Scientist: The target is a peptidase A1 domain-containing protein from Poales: MITEPDAPSFYFVGLVGLKVGGRNLSIPQTVFTKVGTIIDSGTVATYLPPTAYSALRDEFRRWMTRYRMRPPYAIFDTCYNFTGLNTTVIPIVTLEFSNGVAIDLPFYGIMYFIDPSMSQACLAFAATSEAGEFSIIGNVQQRSMEVVYDLERSMIGFSQDSC

The starting design is an 85-residue minibinder: MDEETERVLRLIREGAKSGKARFRLTKRGDAYFLRIIANGRDAVAELESERAREEVIELLDEFAASYVVEIRDEEGRLIIYRRRN

Predicted starting complex, target first:
């Protein structure tokens, strides 16, 4: 008899803001606080409330106008073709948390490569289907974080991974 | 060239033989750090001069199958150099 794997844990994190290129996005705080954010290593991308996602995507796209967009891939609506380029410049994406920690994501936490040659990549974020759904920090973003579990309270703390 | 840089260059050569080394160059303020993950080793060295950085990059270009360099600037940009040999 195969036992079911453990259900994904519901660990809440206090996501309260986003920066692109070092500047805060204008997103009403109620967008983040209304339903909350969970961390889930079983999910690839980070899913944000639609208003927050649109703000992130629009500002990210404004920085990326010099690169050729390609068609969407799976859940990702913002994808680029970097073929033939040795150098790529993207804005730093920062996640801000209620405990005052700000996490600047590395390249592989901002972009998701969709091909083996690593020449095509998508912004590794998506919108939840509805504003009333939990936001989810996916495993692509978690790789740049030191994660601390508080199992008694189902709470998770973060620190910036260094170097 | 200092002793730590020499050690890192040797690890690059050893990692390049495996074909599976990962290389990450990080700029923090005016300091540069090279991290090498190869053959079960994880080495970090500060590259104290532009010349040391250039020599490390030249060695990576000569021997590594591929590598990625991430540089954060103070203007909110992440500069990614991708090299495939």
């Amino acid at each position: 008899m195969i036992t079911e794997p453990d259900a994904p844990s519901f660990y809440f994190v206090g996501l309260v803001g986003l920066k692109v290129g070092g500047r805060n996005l204008s997103i009403p705080q109620t967008v983040f606080t209304k339903v909350g954010t969970i961390i889930d290593s079983g999910t690839v991308a980070t899913y944000l409330p639609p208003t927050a996602y649109s703000a992130l995507r629009d500002e990210f796209r404004r920085w990326m106008t010099r690169y050729r967009m390609r068609p969407p891939y799976a859940i990702f609506d913002t994808c680029y073709n970097f073929t033939g380029l040795n150098t790529t410049v993207i804005p730093i994406v920062t996640l801000e948390f209620s405990n005052g920690v700000a996490i600047d994501l590395p390249f592989y936490g901002i972009m998701y490569f969709i091909d083996p040659s690593m020449s095509q990549a998508c912004l590794a974020f998506a919108a939840t289907s509805e504003a009333g759904e939990f936001s989810i920090i996916g495993n692509v973003q978690q790789r740049s974080m030191e994660v601390v579990y508080d199992l008694e309270r189902s709470m998770i703390g973060f620190s910036q991974d260094s170097c | 060239m200092d002793e730590e840089t020499e050690r890192v260059l040797r690890l690059i050569r050893e990692g390049a033989k495996s074909g599976k080394a990962r290389f990450r160059l990080t700029k923090r303020g005016d300091a540069y750090f090279l991290r090498i993950i190869a053959n079960g080793r994880d080495a970090v060295a500060e590259l104290e001069s532009e010349r040391a950085r250039e020599e490390v990059i030249e060695l990576l270009d000569e021997f590594a199958a591929s590598y990625v360099v991430e540089i954060r600037d103070e203007e909110g940009r992440l500069i990614i150099y991708r090299r495939r040999n």

How does it sit?

Colleague: Its fifth strand pairs, backbone to backbone, with the target's N86 to I92 stretch, while binder E70, L78 and I80 gather around target F107. All structures and outcomes here are computed predictions, untested by experiment.

Scientist: The first candidate has I79→K and R84→K. I79 rests on target V89; R84 touches target M118 and hydrogen-bonds to S117's backbone. Weaker or stronger partner?

Colleague: Weaker, the prediction suggests, with no reliable placement. Lysine may suit the valine poorly or miss arginine's hydrogen bond.

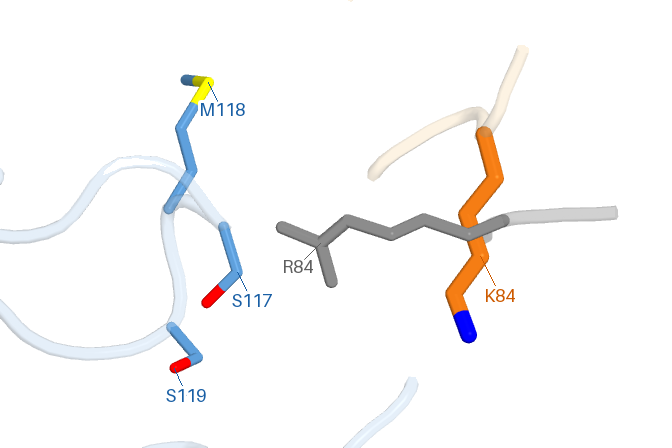
R84→K near target S117 and M118, with the old side chain gray, the new orange and target residues blue. Only one of the repeated predictions is pictured each time, with dashes for its possible hydrogen bonds; some don't hold up in repeat predictions, and the text doesn't count them.

Scientist: E70 lies against target P106 and F107, hydrogen-bonding to the latter's backbone. What does E70→I do?

Colleague: It weakens predicted binding and leaves the pose uncertain. Isoleucine's side chain cannot hydrogen-bond, which probably matters.

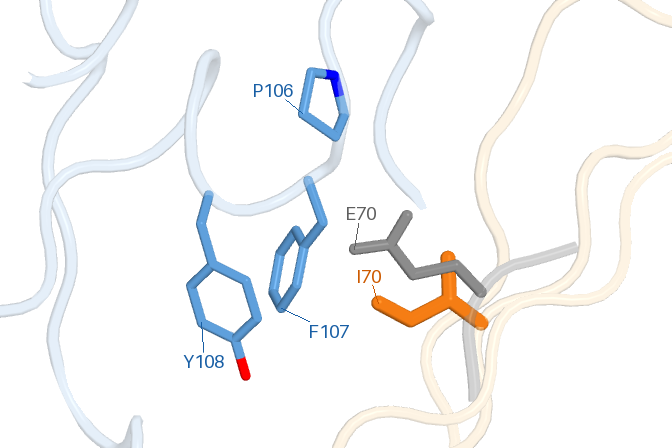
E70→I near target P106, F107 and Y108.

Scientist: R77 touches target W63 and V89; R82 hydrogen-bonds to the backbones of target N86 and M118. Where does R77→Y with R82→L land?

Colleague: Below the working design, without a dependable modelled pose. Either arginine's long reach could be missed.

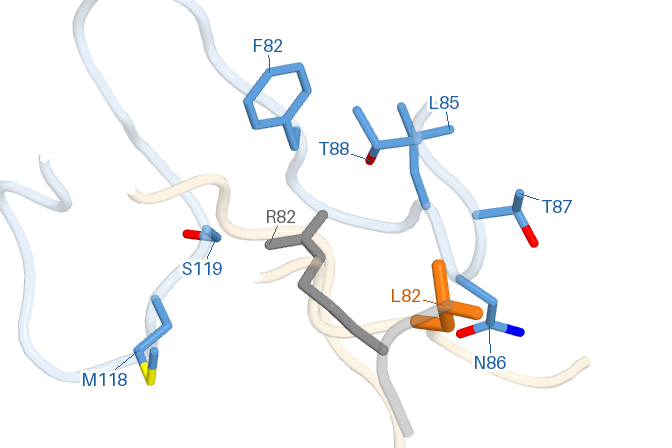
R82→L, overlaid on the earlier pose, near target N86 and M118.

Scientist: How does I79→T with I80→V rank? I79 meets target V89; I80 pairs with target T88 and touches I90 and F107.

Colleague: Higher in the predictions, so this becomes the working design. The pose shifts: T79 keeps V89, and V80 keeps T88 and F107 but leaves I90. Binder R72 loses its salt bridge to target D104, and binder L78 leaves P106. Smaller, strand-friendly side chains may seat better, though neither earns separate credit.

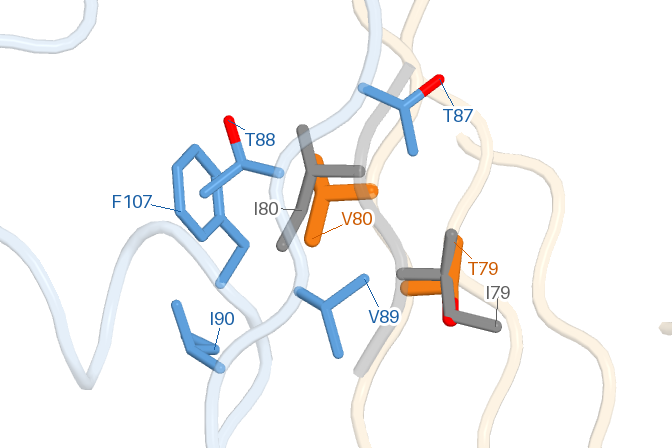
I79→T and I80→V near target T88, V89, I90 and F107.

Scientist: Is V80→P with R82→A an improvement? V80 holds target T88 and F107; R82 now meets target F107, F113 and M118.

Colleague: No, a large predicted step backward, with no clear docking. Proline lacks the backbone NH for strand pairing, and alanine lacks arginine's reach; either could be responsible.

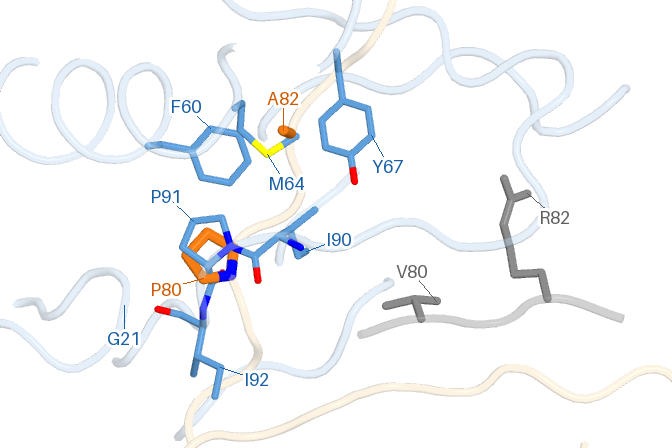
V80→P and R82→A, overlaid on the earlier pose, with target residues including I90, P91 and I92.

Scientist: Is V80→A alone deleterious, given that same contact with target F107?

Colleague: Yes, severely in the model, and no trustworthy pose emerges. Alanine probably covers the ring too little and favors a strand less.

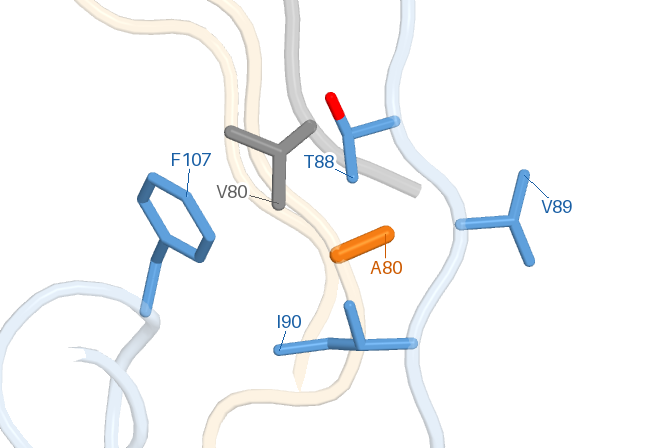
V80→A near target T88, I90 and F107.

Scientist: Take R24→V with L78→W. R24 touches target P106; L78 pairs with target I90 and nestles against it and F107. Weaker or stronger?

Colleague: Much weaker, by prediction, and not reliably placed. Tryptophan may crowd the site, though R24's loss could contribute.

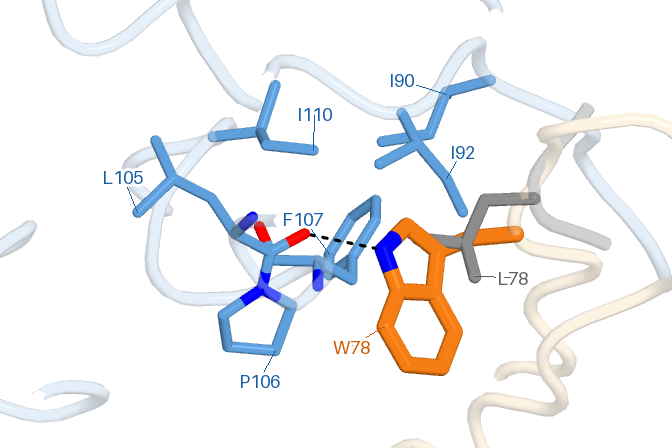
L78→W near target I90, P106 and F107.

Scientist: What does L78→F do by itself, in that spot by target I90 and F107?

Colleague: Predicted binding falls sharply, again without a settled pose. Both aromatic replacements fit the idea of a leucine-sized space.

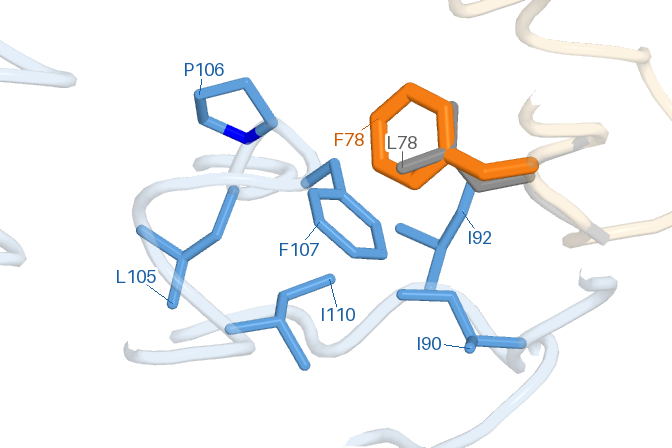
L78→F near target I90, F107 and I110.

Scientist: Where does F33→L with V44→L land? F33 has no consistent target contact, and V44 touches target L151.

Colleague: On par, as computed, so neither stays. L33 grazes target C163, and L44 makes no lasting contact. Binder R84 gains target M118 while binder R72 loses packing against D104, perhaps an even trade.

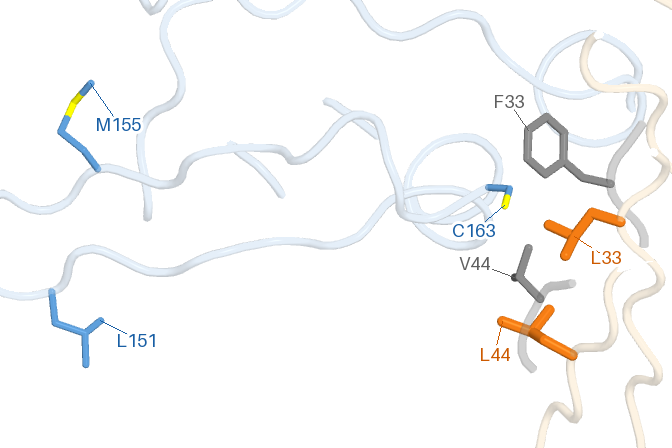
F33→L and V44→L near target L151, M155 and C163.

Scientist: How does the same F33→L rank alongside E75→K? E75 only brushes target G21 and W63.

Colleague: Level in the predictions, and not kept. K75 brushes the same residues and L33 stays clear, so both seem peripheral. Binder R72 trades its other D104 contacts for a salt bridge, and binder R84 gains M118.

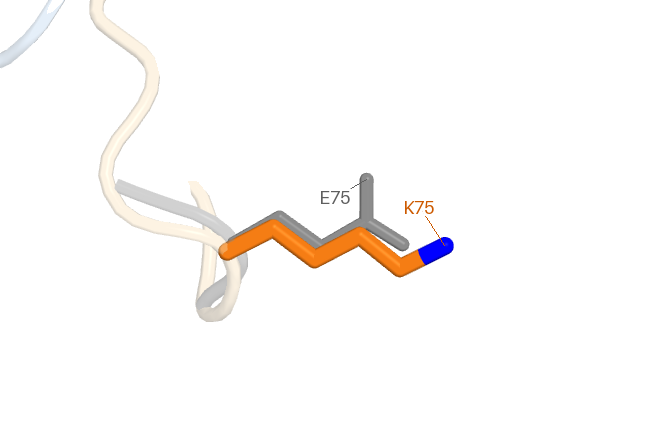
E75→K, with no target residue close enough to draw.

Scientist: R53, in the binder's second helix, has no steady contact with the target. Is R53→A an improvement?

Colleague: Yes, a predicted improvement, and it joins the working design. A53 makes no contact either, but binder F33 and V44 gain target C163, and binder R84 gains M118. The effect seems indirect, perhaps through alanine's preference for helices.

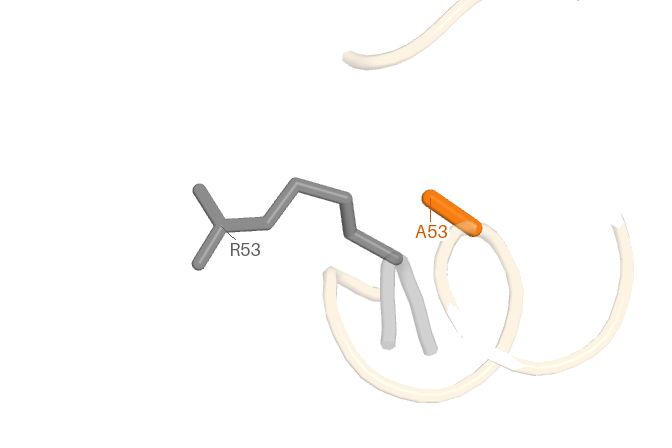
R53→A, with no target residue within drawing range.

Scientist: Is R84→M deleterious? That arginine touches target M118 and bonds to S117's backbone.

Colleague: No, it is predicted to be neutral, and R84 stays. Methionine keeps M118 without the hydrogen bond, suggesting that bond is dispensable.

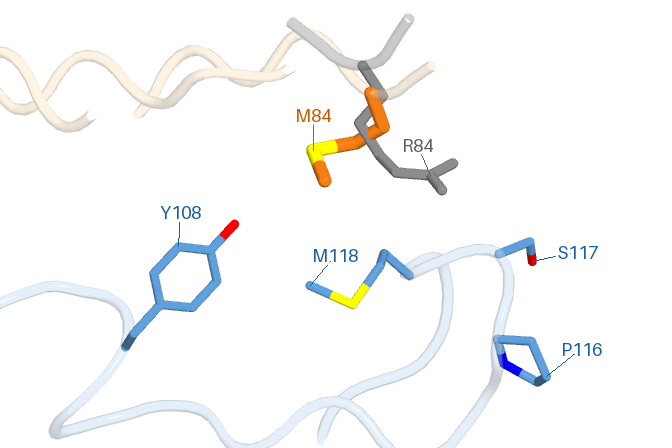
R84→M near target S117 and M118.

Scientist: Is V44→I with R82→Q a weaker or stronger partner? V44 meets target C163; R82 engages target N86, F107, F113 and M118.

Colleague: Weaker, the model suggests. I44 merely skims target D161 and C163. Q82 keeps F107 and the M118 bond but loses F113 and the N86 pairing. Glutamine may be too short, though the replacements aren't separated.

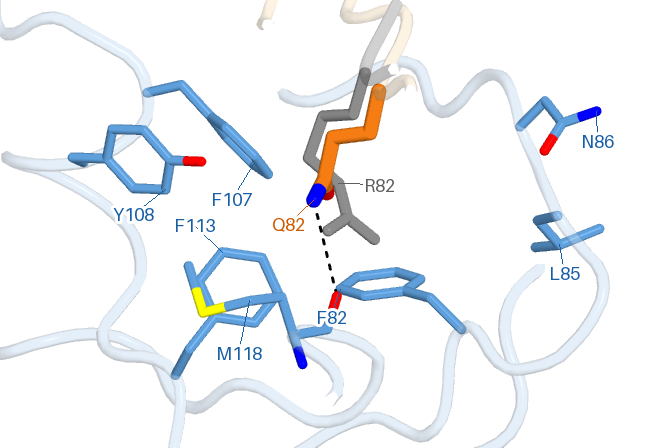
R82→Q near target N86, F107, F113 and M118.

Scientist: What does R77→P with V80→I do? R77 lies on target W63 and V89, and V80 on T88 and F107.

Colleague: It greatly weakens predicted binding, leaving no credible pose. The starting design accommodated I80, so proline distorting the pairing strand is the likelier cause.

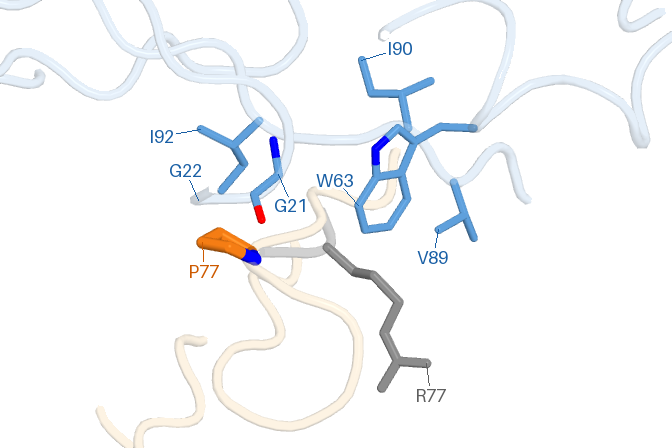
R77→P near target W63 and V89.

Scientist: Where does E70→R with E75→K land? E70 bonds to target F107's backbone, while E75 skims target G21 and W63.

Colleague: Far below, in the model, with its placement unresolved. K75 was tolerated earlier, which points to position 70. Like isoleucine, arginine cannot accept a hydrogen bond as glutamate does.

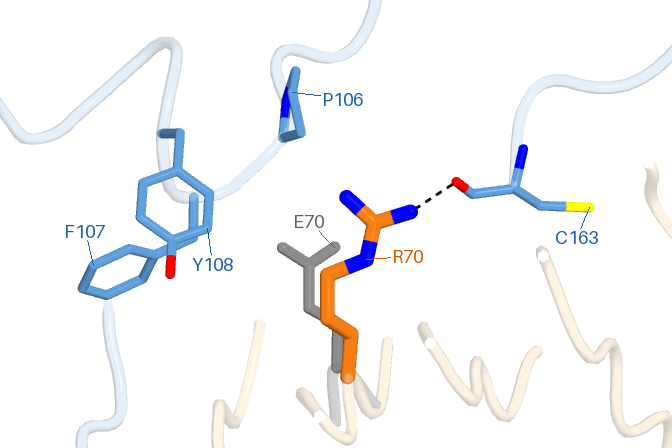
E70→R near target P106, F107 and Y108.

Scientist: How does A43→N with R72→W rank? A43 makes no regular contact; R72 touches target I92 and bonds to D104's backbone.

Colleague: Above the working design in the predictions, so both carry forward. N43 stays off the target, while W72 spreads across target I92, D104, L105 and P106. Binder R28 forms a salt bridge with D104, and binder L78 regains P106. The broad ring plausibly suits this largely nonpolar patch, but N43 may contribute.

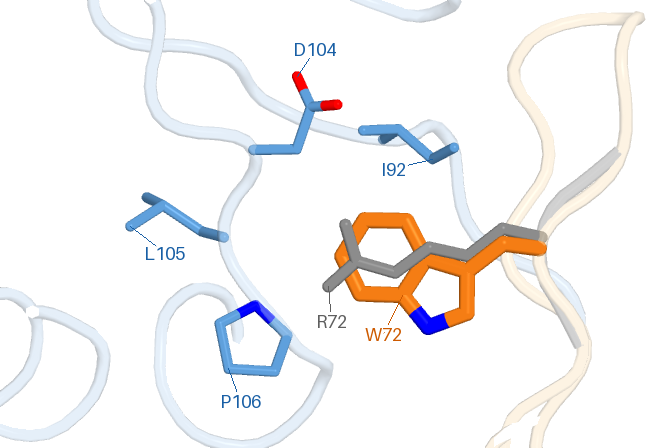
R72→W near target I92, D104, L105 and P106.

Scientist: V44 rests against target C163. Is V44→R an improvement?

Colleague: No, it is computed as roughly equal, so valine stays. R44 swaps that contact for a salt bridge with target D161, perhaps of similar worth.

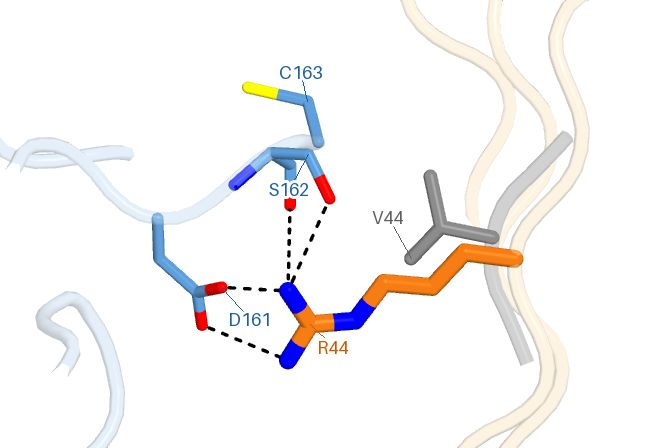
V44→R near target D161, S162 and C163.

Scientist: Is R77→K with Y81→N deleterious? R77 covers target W63 and V89, and Y81 leans on target N86.

Colleague: Yes, strongly so in the prediction. Neither new residue holds a contact, the pose moves, and binder R24 and F33 lose target C163. The larger originals probably brace the paired strand, though their shares are unclear.

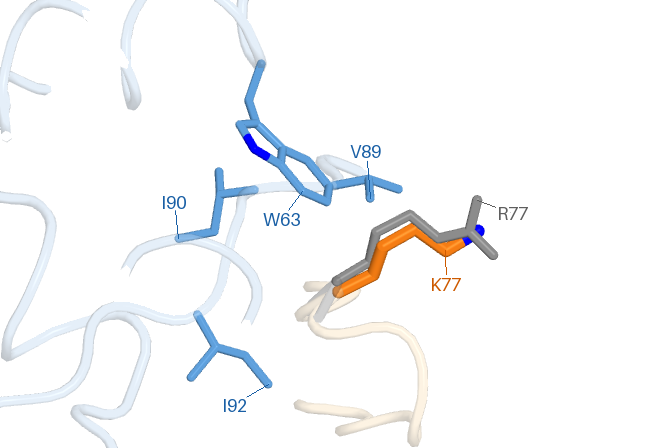
R77→K near target W63 and V89.

Scientist: Which design comes out best overall?

Colleague: The one carrying A43→N, R53→A, R72→W, I79→T and I80→V. It is predicted to bind far better than the start, with a confidently modelled interface: MDEETERVLRLIREGAKSGKARFRLTKRGDAYFLRIIANGRDNVAELESERAAEEVIELLDEFAASYVVEIWDEEGRLTVYRRRN

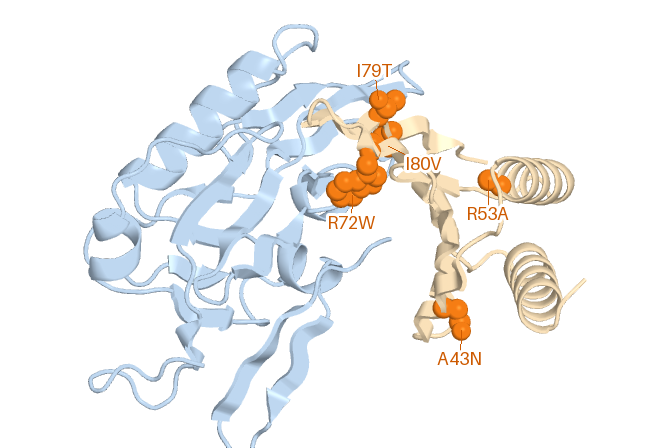
The final complex, target pale blue and binder pale orange, with side chains differing from the start as orange spheres.

Scientist: So what does this target want from a binder?

Colleague: The predictions favor an unbroken strand, binder positions 76 to 82, paired along target N86 to I92. Around target F107, they favor leucine at 78, a branched hydrophobic residue such as valine at 80, and glutamate at 70 for the backbone hydrogen bond. The best design also has T79 against target V89, W72 over target I92 to P106, and R28 and R35 meeting target D104 and D161.

They favor keeping R77, Y81 and R82, although those were only replaced in pairs. Binder positions 33, 44, 75 and 84 look more forgiving. They disfavor proline in the pairing strand, aromatics at 78, alanine at 80, and giving up the hydrogen-bond acceptor at 70.